Client: My target is a secreted signal peptide protein from Xanthomonadales: MSQSSPLLFGLLLVGLVVPQSQAAGNDGMACTRALHQAFATSANAATLPIACTRIGPVALGMRKQQVLAALGQPDVTRTDAADPDRLSLLYLYPRDFKAQLAQHPRPTGALVHSELAVGFRNDRVSNLIAFADPKAPLPFDLLGQPVGTHIDRILPAIGGSPQWNASRDYIQFAAIPLGIDVDPDTSAIVGLNIATTKQELDNFGLPGLDLLKDAKSGLVNGVR

My starting design is a 63-residue minibinder: MYEAYVVNPERATLADVIRLPISPEDMDKMLIYVDEDGTLYAAWVLLADDDTAVVLLRRIRDR

Modelled complex:
């Protein structure tokens, strides 16, 4: 019994599902949409959406060996003797920036760099900090956007209650561990900061910062 | 934004030099620079020899 109507009905449902190509939406807006949805669900959303947990090839929760496999050797490795669970790796862009500095005993404004700092706690990436100079571009988008994108292109679409700092160069949220660096003169996105928790974000992976606010000027090791 | 500095401890009077009493043990430690206005910076020691170091500073934003 072949009824033409059943074939049309079957065609409607099965053949249209899906190829993974339908899931290939705008990856440049994936984090922005996820944040919008999180804030629509709760004004005090505190969990960084999975779409927001990566900068370039590095994600929160990666182990050190995965980061080294993705980025190679860092320009600087930094430890904390008082907290052996902490490790920080710094990657500078262009990747030969240290060699350029070695040729210039006095740093000048002509030597510029961008950076990715990868902070670990217990061998897991716990914070990522990207900061970009337009003259030394990072090879990574920030929030799925090219460095220098005007903040007004994405901030309204994120939603929530964004909080500007007093200097108007940084945007954060009450509980979600995400911060955006903005050039205060051009309103351009120049940095992205993400962490596993808001406390981790607020400390920039540098515990004891509050104890240094009244310290005398100079270079100090971390506070104890 | 970071600023790169060259530091020579024996010539600490140079105008563009931050005086850094850095020991070899401190080269890979977490460092904070506090400027004369009380502004905090994360500091990264990139290069050092017997009498100079290059330190990158990243300003820690106000709240």
């Amino acid at each position: 019994m072949s009824q033409s109507s059943p074939l049309l009905f079957g065609l409607l449902l099965v053949g249209l599902v899906v190829p993974q190509s339908q899931a290939a939406g705008n990856d440049g807006m994936a984090c922005t949409r996820a944040l919008h949805q999180a804030f629509a669900t709760s004004a005090n959303a505190a969990t960084l959406p999975i779409a927001c947990t990566r900068i370039g090839p590095v994600a929160l929760g990666m182990r050190k060996q995965q980061v080294l496999a993705a980025l190679g050797q860092p320009d600087v490795t930094r430890t904390d003797a008082a907290d052996p669970d902490r490790l920080s790796l710094l990657y500078l862009y262009p990747r030969d920036f240290k060699a350029q500095l070695a040729q210039h005993p006095r740093p000048t404004g002509a030597l510029v760099h961008s950076e990715l700092a990868v902070g670990f706690r217990n061998d897991r990436v716990s914070n990522l900090i990207a900061f970009a100079d337009p003259k030394a571009p990072l090879p990574f988008d920030l929030l799925g956007q090219p460095v220098g994108t005007h903040i007004d292109r994405i901030l309204p679409a994120i939603g929530g209650s964004p909080q500007w700092n007093a200097s108007r160069d940084y945007i954060q949220f009450a509980a979600i561990p995400l911060g955006i660096d903005v050039d205060p003169d051009t309103s351009a996105i120049v940095g992205l900061n993400i962490a596993t928790t808001k406390q981790e974000l607020d400390n920039f992976g540098l515990p004891g910062l509050d104890l240094l606010k009244d310290a005398k000027s100079g270079l100090v090791n971390g506070v104890r | 934004m970071y600023e790169a500095y060259v530091v020579n401890p024996e010539r600490a009077t140079l105008a563009d030099v931050i005086r850094l009493p850095i020991s070899p043990e401190d080269m890979d430690k977490m460092l904070i620079y506090v400027d004369e206005d009380g502004t905090l910076y994360a500091a990264w020691v990139l290069l050092a020899d017997d009498d100079t170091a290059v330190v990158l500073l990243r300003r820690i934003r106000d709240r």

Where does it sit?

Consultant: Binder residues 32 to 34 pair backbones with the target loop around Gly218 and Val220. Neighbouring binder strands cover target Val76, Arg78, Leu90 and Leu92 and a nonpolar patch at Phe204, Leu206 and Leu209, while the binder's tail reaches target Asn165. All structures and outcomes here are computed, not measured.

Client: Binder Asp16 has no stable contact, while Leu47 touches target Leu101 and Ala102. Would ordering Asp16Glu + Leu47Asp give me a better binder?

Consultant: Yes, a better one is predicted, and this mutant becomes the baseline. Neither new residue holds a contact, but binder Met30 gains target Thr79 and Asp80, and binder Trp44 gains target Leu89. The benefit may be indirect, and neither replacement can be credited alone.

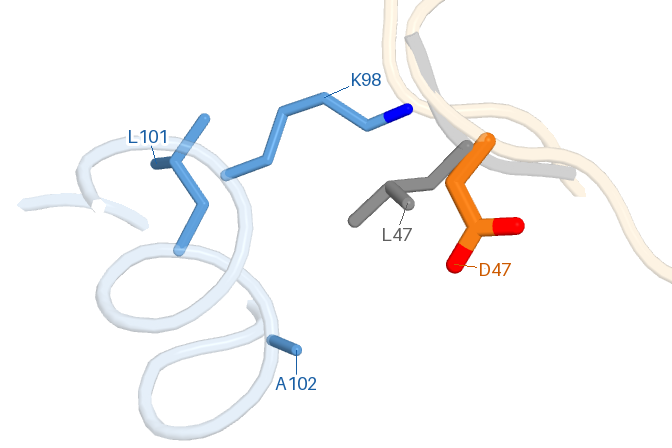
Leu47Asp, with the old side chain gray, the new one orange and target Lys98, Leu101 and Ala102 blue. The close-ups each come from a single predicted structure, whose polar contacts are dashed; the discussion ignores those that don't recur across predictions.

Client: Binder Leu20 touches target Leu219; binder Val34 touches target Ser217 and pairs backbones with Gly218. Does Leu20Phe + Val34Ser hold on as well as the baseline?

Consultant: No, it is predicted to hold less well. Phe20 still meets target Leu219, but Ser34 loses both contacts. Serine favours strands less than valine does, which may loosen the pairing, though Phe20 could contribute.

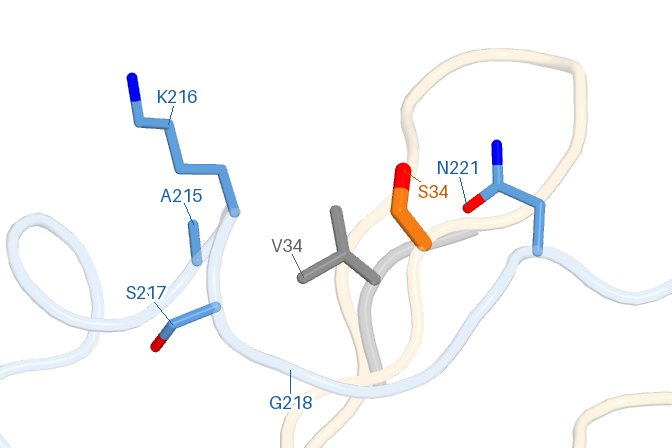
Val34Ser beside target Lys216, Ser217 and Gly218.

Client: Binder Thr13 grazes target Gly109, and binder Trp44 lies against target Val76, Arg78, Ser88, Leu89 and Leu90. Is complex formation favoured or disfavoured by Thr13Ser + Trp44Gly?

Consultant: Disfavoured, in the prediction. Ser13 makes only glancing contacts, and Gly44 scarcely reaches target Arg78. Losing the broad indole ring is the likelier cause, though the replacements come together.

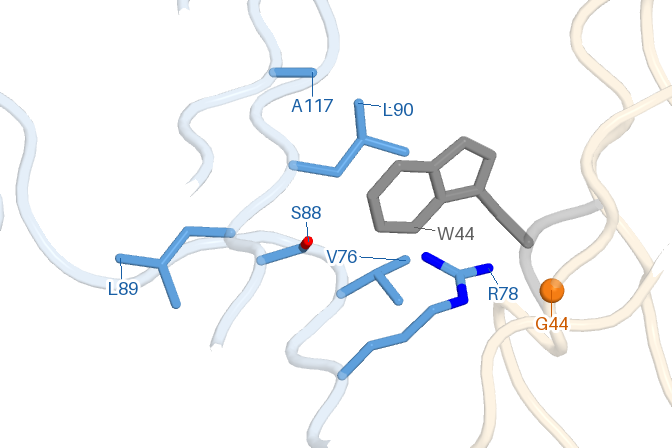
Trp44Gly beside target Val76, Arg78, Ser88 and Leu90.

Client: Binder Asp35 brushes target Ser217. Binder Asp62 hydrogen-bonds to target Asn165, Ala166 and Ser167, near the like-charged Asp169. Say whether Asp35Pro + Asp62Ser raises binding.

Consultant: It doesn't; it lowers predicted binding, and the binder shifts. Pro35 has no lasting contact, and Ser62 only skims target Asn165. The lost hydrogen bonds may outweigh any relief from repulsion, or proline may distort its strand.

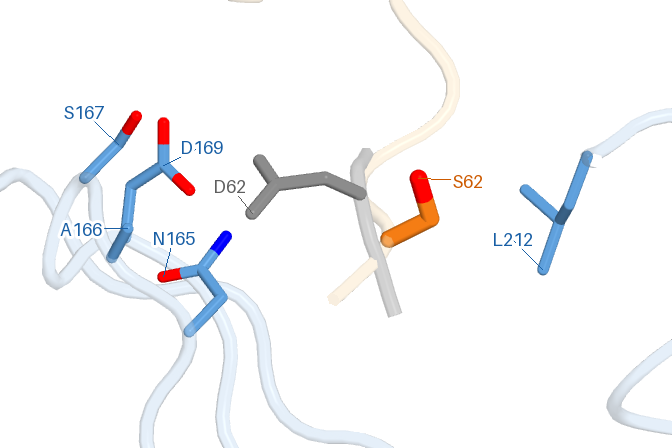
Asp62Ser beside target Asn165, Ser167 and Asp169.

Client: Binder Val7 just reaches target Pro107. Does Val7Tyr improve binding?

Consultant: No, it's predicted to be roughly neutral, so the baseline stays. Tyr7 rests against target Phe97, Leu101 and Pro107 and hydrogen-bonds to the Leu111 backbone. The contacts don't explain why this brings no gain.

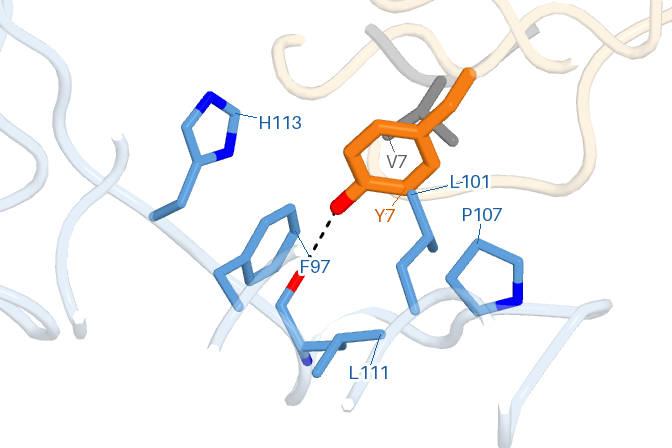
Val7Tyr beside target Phe97, Leu101, Pro107 and Leu111.

Client: Binder Leu31 touches target Leu219 and Asn221, and binder Val54 grazes target Leu101. Would ordering Leu31Ala + Val54Ser give me a better binder?

Consultant: No, an equivalent one is expected, and it isn't kept. Ala31 meets target Arg78 instead, and Ser54 has no stable partner. Neither original side chain appears essential.

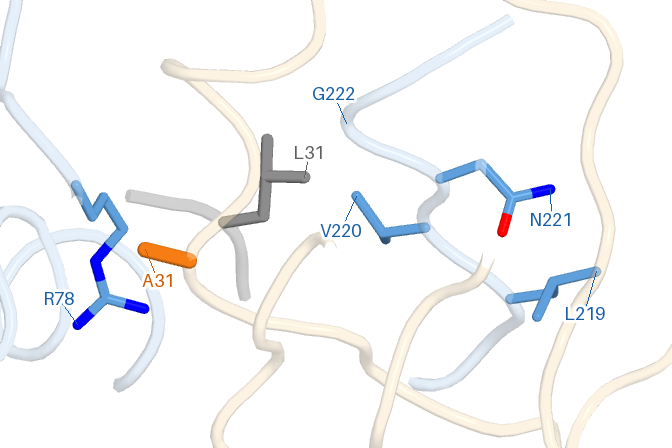
Leu31Ala beside target Arg78, Leu219 and Asn221.

Client: Binder Ala48 makes no lasting contact. Does the Ala48Val mutant still hold onto the target as well as before?

Consultant: Yes, just as well by prediction, leaving the baseline unchanged. Val48 also stays clear of the target, so its extra bulk probably has nothing to cover.

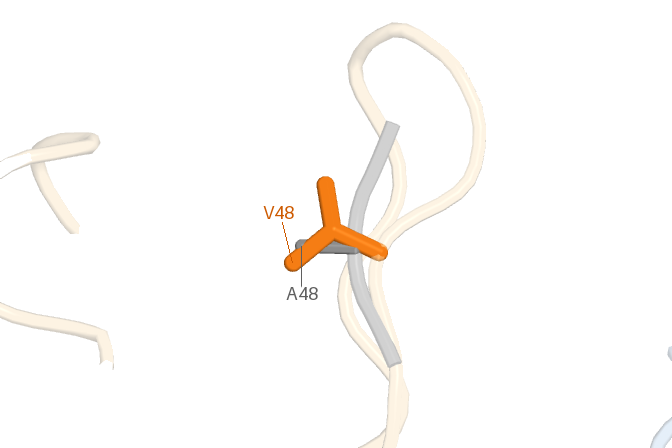
Ala48Val, with no target residue near enough to draw.

Client: Binder Met30 touches target Arg78, Thr79, Asp80, Ser88 and Leu206, with backbone hydrogen bonds to Thr79 and Gly222. Does Met30Pro favour or disfavour complex formation?

Consultant: Neither; predicted formation is unaffected, and methionine stays. Pro30 retains target Asp80 and the Gly222 bond. It loses the Thr79 bond, consistent with proline lacking an amide hydrogen. Methionine's contacts seem to matter less than their spread suggests.

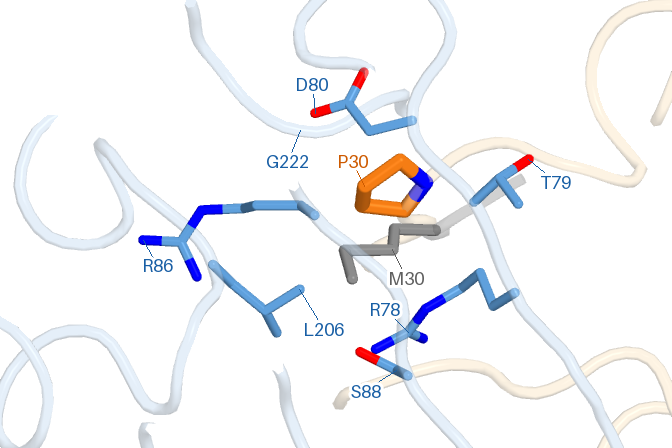
Met30Pro beside target Thr79, Asp80 and Gly222.

Client: Binder Ile32 nestles against target Leu206, Leu209 and Leu212 and pairs backbones with Val220. Say whether Ile32Val raises binding.

Consultant: It doesn't; computed binding is flat, so isoleucine stays. Val32 loses target Leu206 but keeps the rest. A smaller branched, nonpolar side chain apparently suffices.

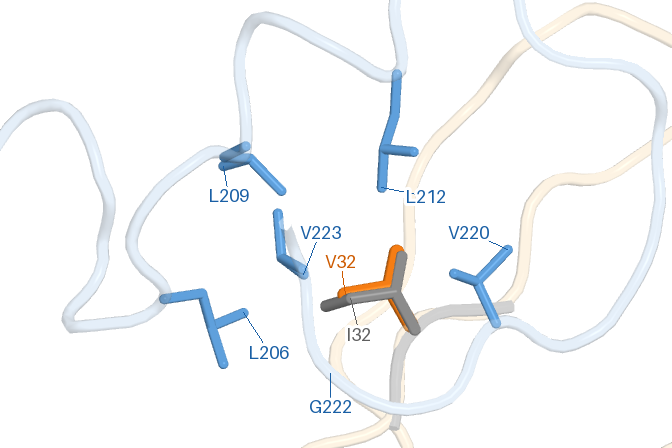
Ile32Val beside target Leu206, Leu209, Leu212 and Val220.

Client: Binder Leu46 rests on target Leu92. Does Leu46Tyr improve binding?

Consultant: No, it makes predicted binding far worse. The mutant can't be placed reliably on the target, so its contacts are unknown. The larger, rigid ring may simply not fit.

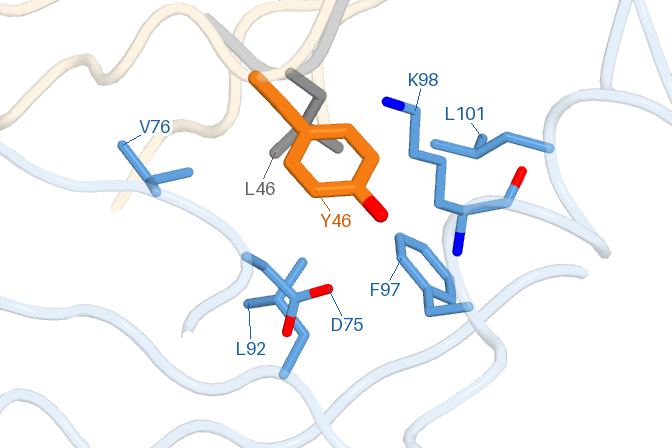
Leu46Tyr with target Val76, Leu92, Phe97 and Lys98.

Client: Binder Tyr33 lies over target Gly218 and Leu219. Would ordering Tyr33Asn give me a better binder?

Consultant: No, a worse one is predicted. Asn33 only brushes target Val220, and the binder moves, losing the backbone bond from its Asp28 to target Thr79. The ring probably helps seat the binder on this loop in a way a small amide cannot.

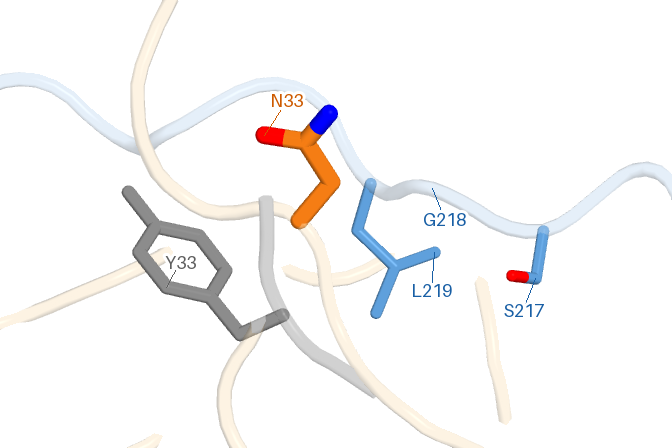
Tyr33Asn near target Ser217, Gly218 and Leu219, with the old binder overlaid on the new pose.

Client: Binder Met30 spans target Arg78 to Asp80, Ser88 and Leu206. Does Met30Glu hold on as well as the baseline?

Consultant: Yes, just as well in the model, and it isn't adopted. Glu30 forms a salt bridge with target Arg86 and a hydrogen bond to Ser88, keeping Leu206 and Gly222 but losing the Thr79 bond. As with proline, the position seems tolerant.

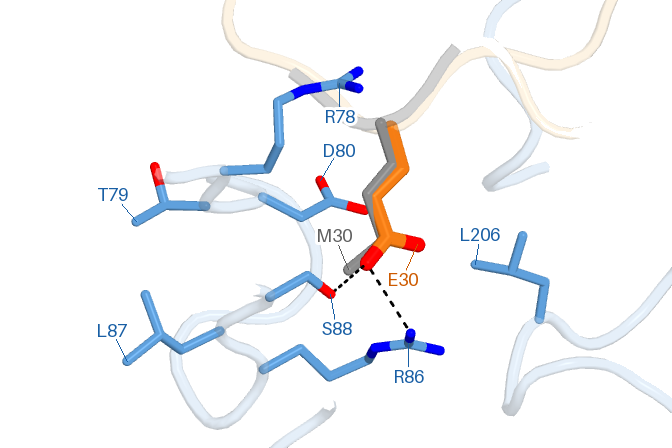
Met30Glu beside target Arg86, Ser88 and Leu206.

Client: Binder Ala42 touches target Phe204. Is complex formation favoured or disfavoured by Ala42Asp?

Consultant: Strongly favoured, by prediction, and this mutant becomes the baseline. Asp42 forms a salt bridge with target Arg78 and touches Leu206. Elsewhere, binder Glu3 pairs with target Arg106, and binder Tyr5 and Ala12 reach target Pro107 and Asp183, respectively. Giving Arg78 an opposite charge plausibly drives the gain and settles the wider interface.

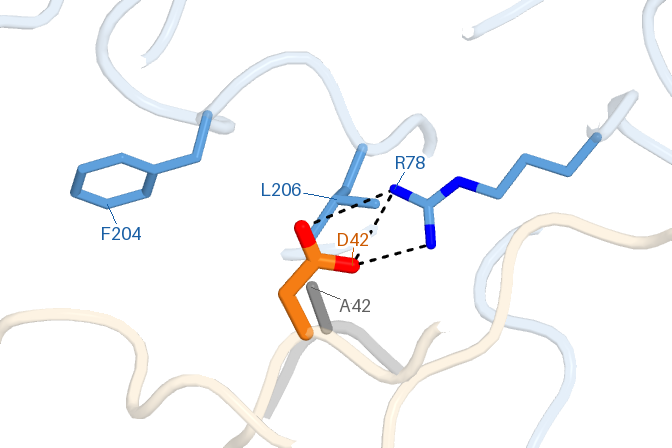
Ala42Asp beside target Arg78, Phe204 and Leu206.

Client: Binder Ala12 now touches target Asp183, and binder Met30 covers target Arg78 to Asp80 and Arg86 to Ser88. Say whether Ala12Pro + Met30His raises binding.

Consultant: It doesn't; it lowers modelled binding. Pro12 loses its contact, while His30 hydrogen-bonds to target Arg78 and touches Leu206. Binder Glu3 also loses its salt bridge. Proline may bend its loop, or histidine may disturb the surroundings of binder Asp42; the effects can't be separated.

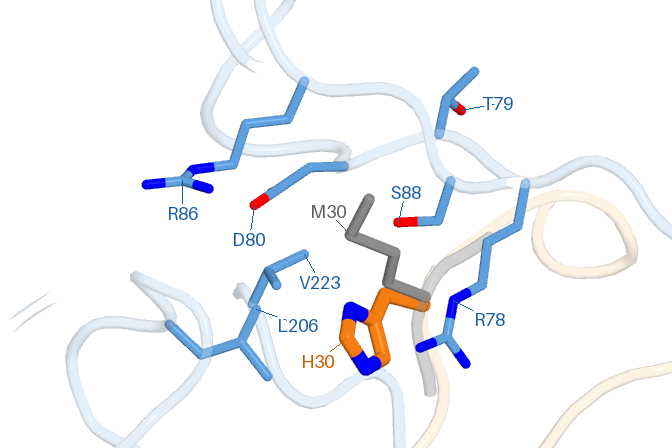
Met30His beside target Arg78, Thr79 and Leu206.

Client: Binder Asp26 forms a salt bridge with target Arg224, and binder Glu36 skims target Ser217. Does Asp26Asn + Glu36Tyr improve binding?

Consultant: No, predicted binding is far worse. Asn26 has no stable partner, Tyr36 meets target Asn221, and the binder repositions. The lost charge pair, the added ring or both could be responsible.

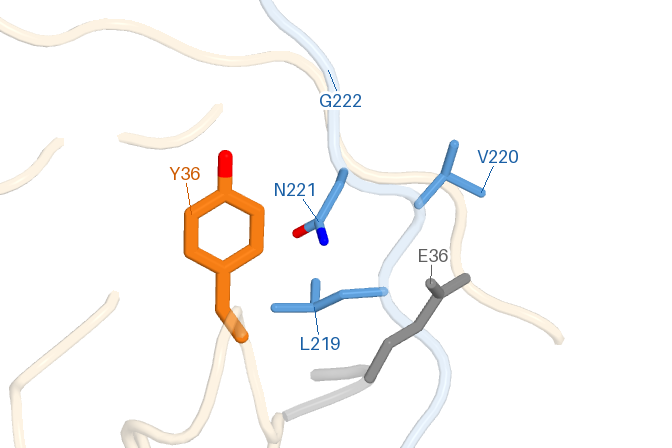
Glu36Tyr near target Leu219, Val220 and Asn221, with the old binder overlaid on the new pose.

Client: Which design comes out best?

Consultant: Asp16Glu + Ala42Asp + Leu47Asp, predicted to bind far better than the start, with a confidently modelled interface: MYEAYVVNPERATLAEVIRLPISPEDMDKMLIYVDEDGTLYDAWVLDADDDTAVVLLRRIRDR

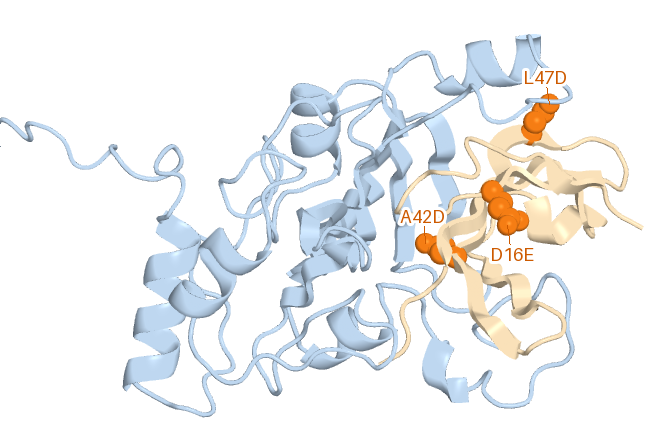
The final complex, with the target pale blue, the binder pale orange and the replaced side chains as orange spheres.

Client: What does this target want from a binder?

Consultant: Most clearly, the predictions favour aspartate at binder position 42, facing target Arg78. They also prefer tyrosine to asparagine at 33, over target Gly218 and Leu219, and leucine to tyrosine at 46. Either isoleucine or valine at 32 suits the target's leucine patch.

Paired replacements give less certain support for binder Trp44 on the surface around target Leu90, binder Val34 along target Gly218, binder Asp26 opposite target Arg224 and binder Asp62 beside target Asn165. Binder Glu16 and Asp47 are favoured together.

Binder position 30 tolerates proline or glutamate, and added bulk at 7 or 48 brings no predicted gain. The predictions argue against stripping the interface's aromatic rings, crowding position 46, or disturbing the backbone pairing and the acidic residues that have target partners.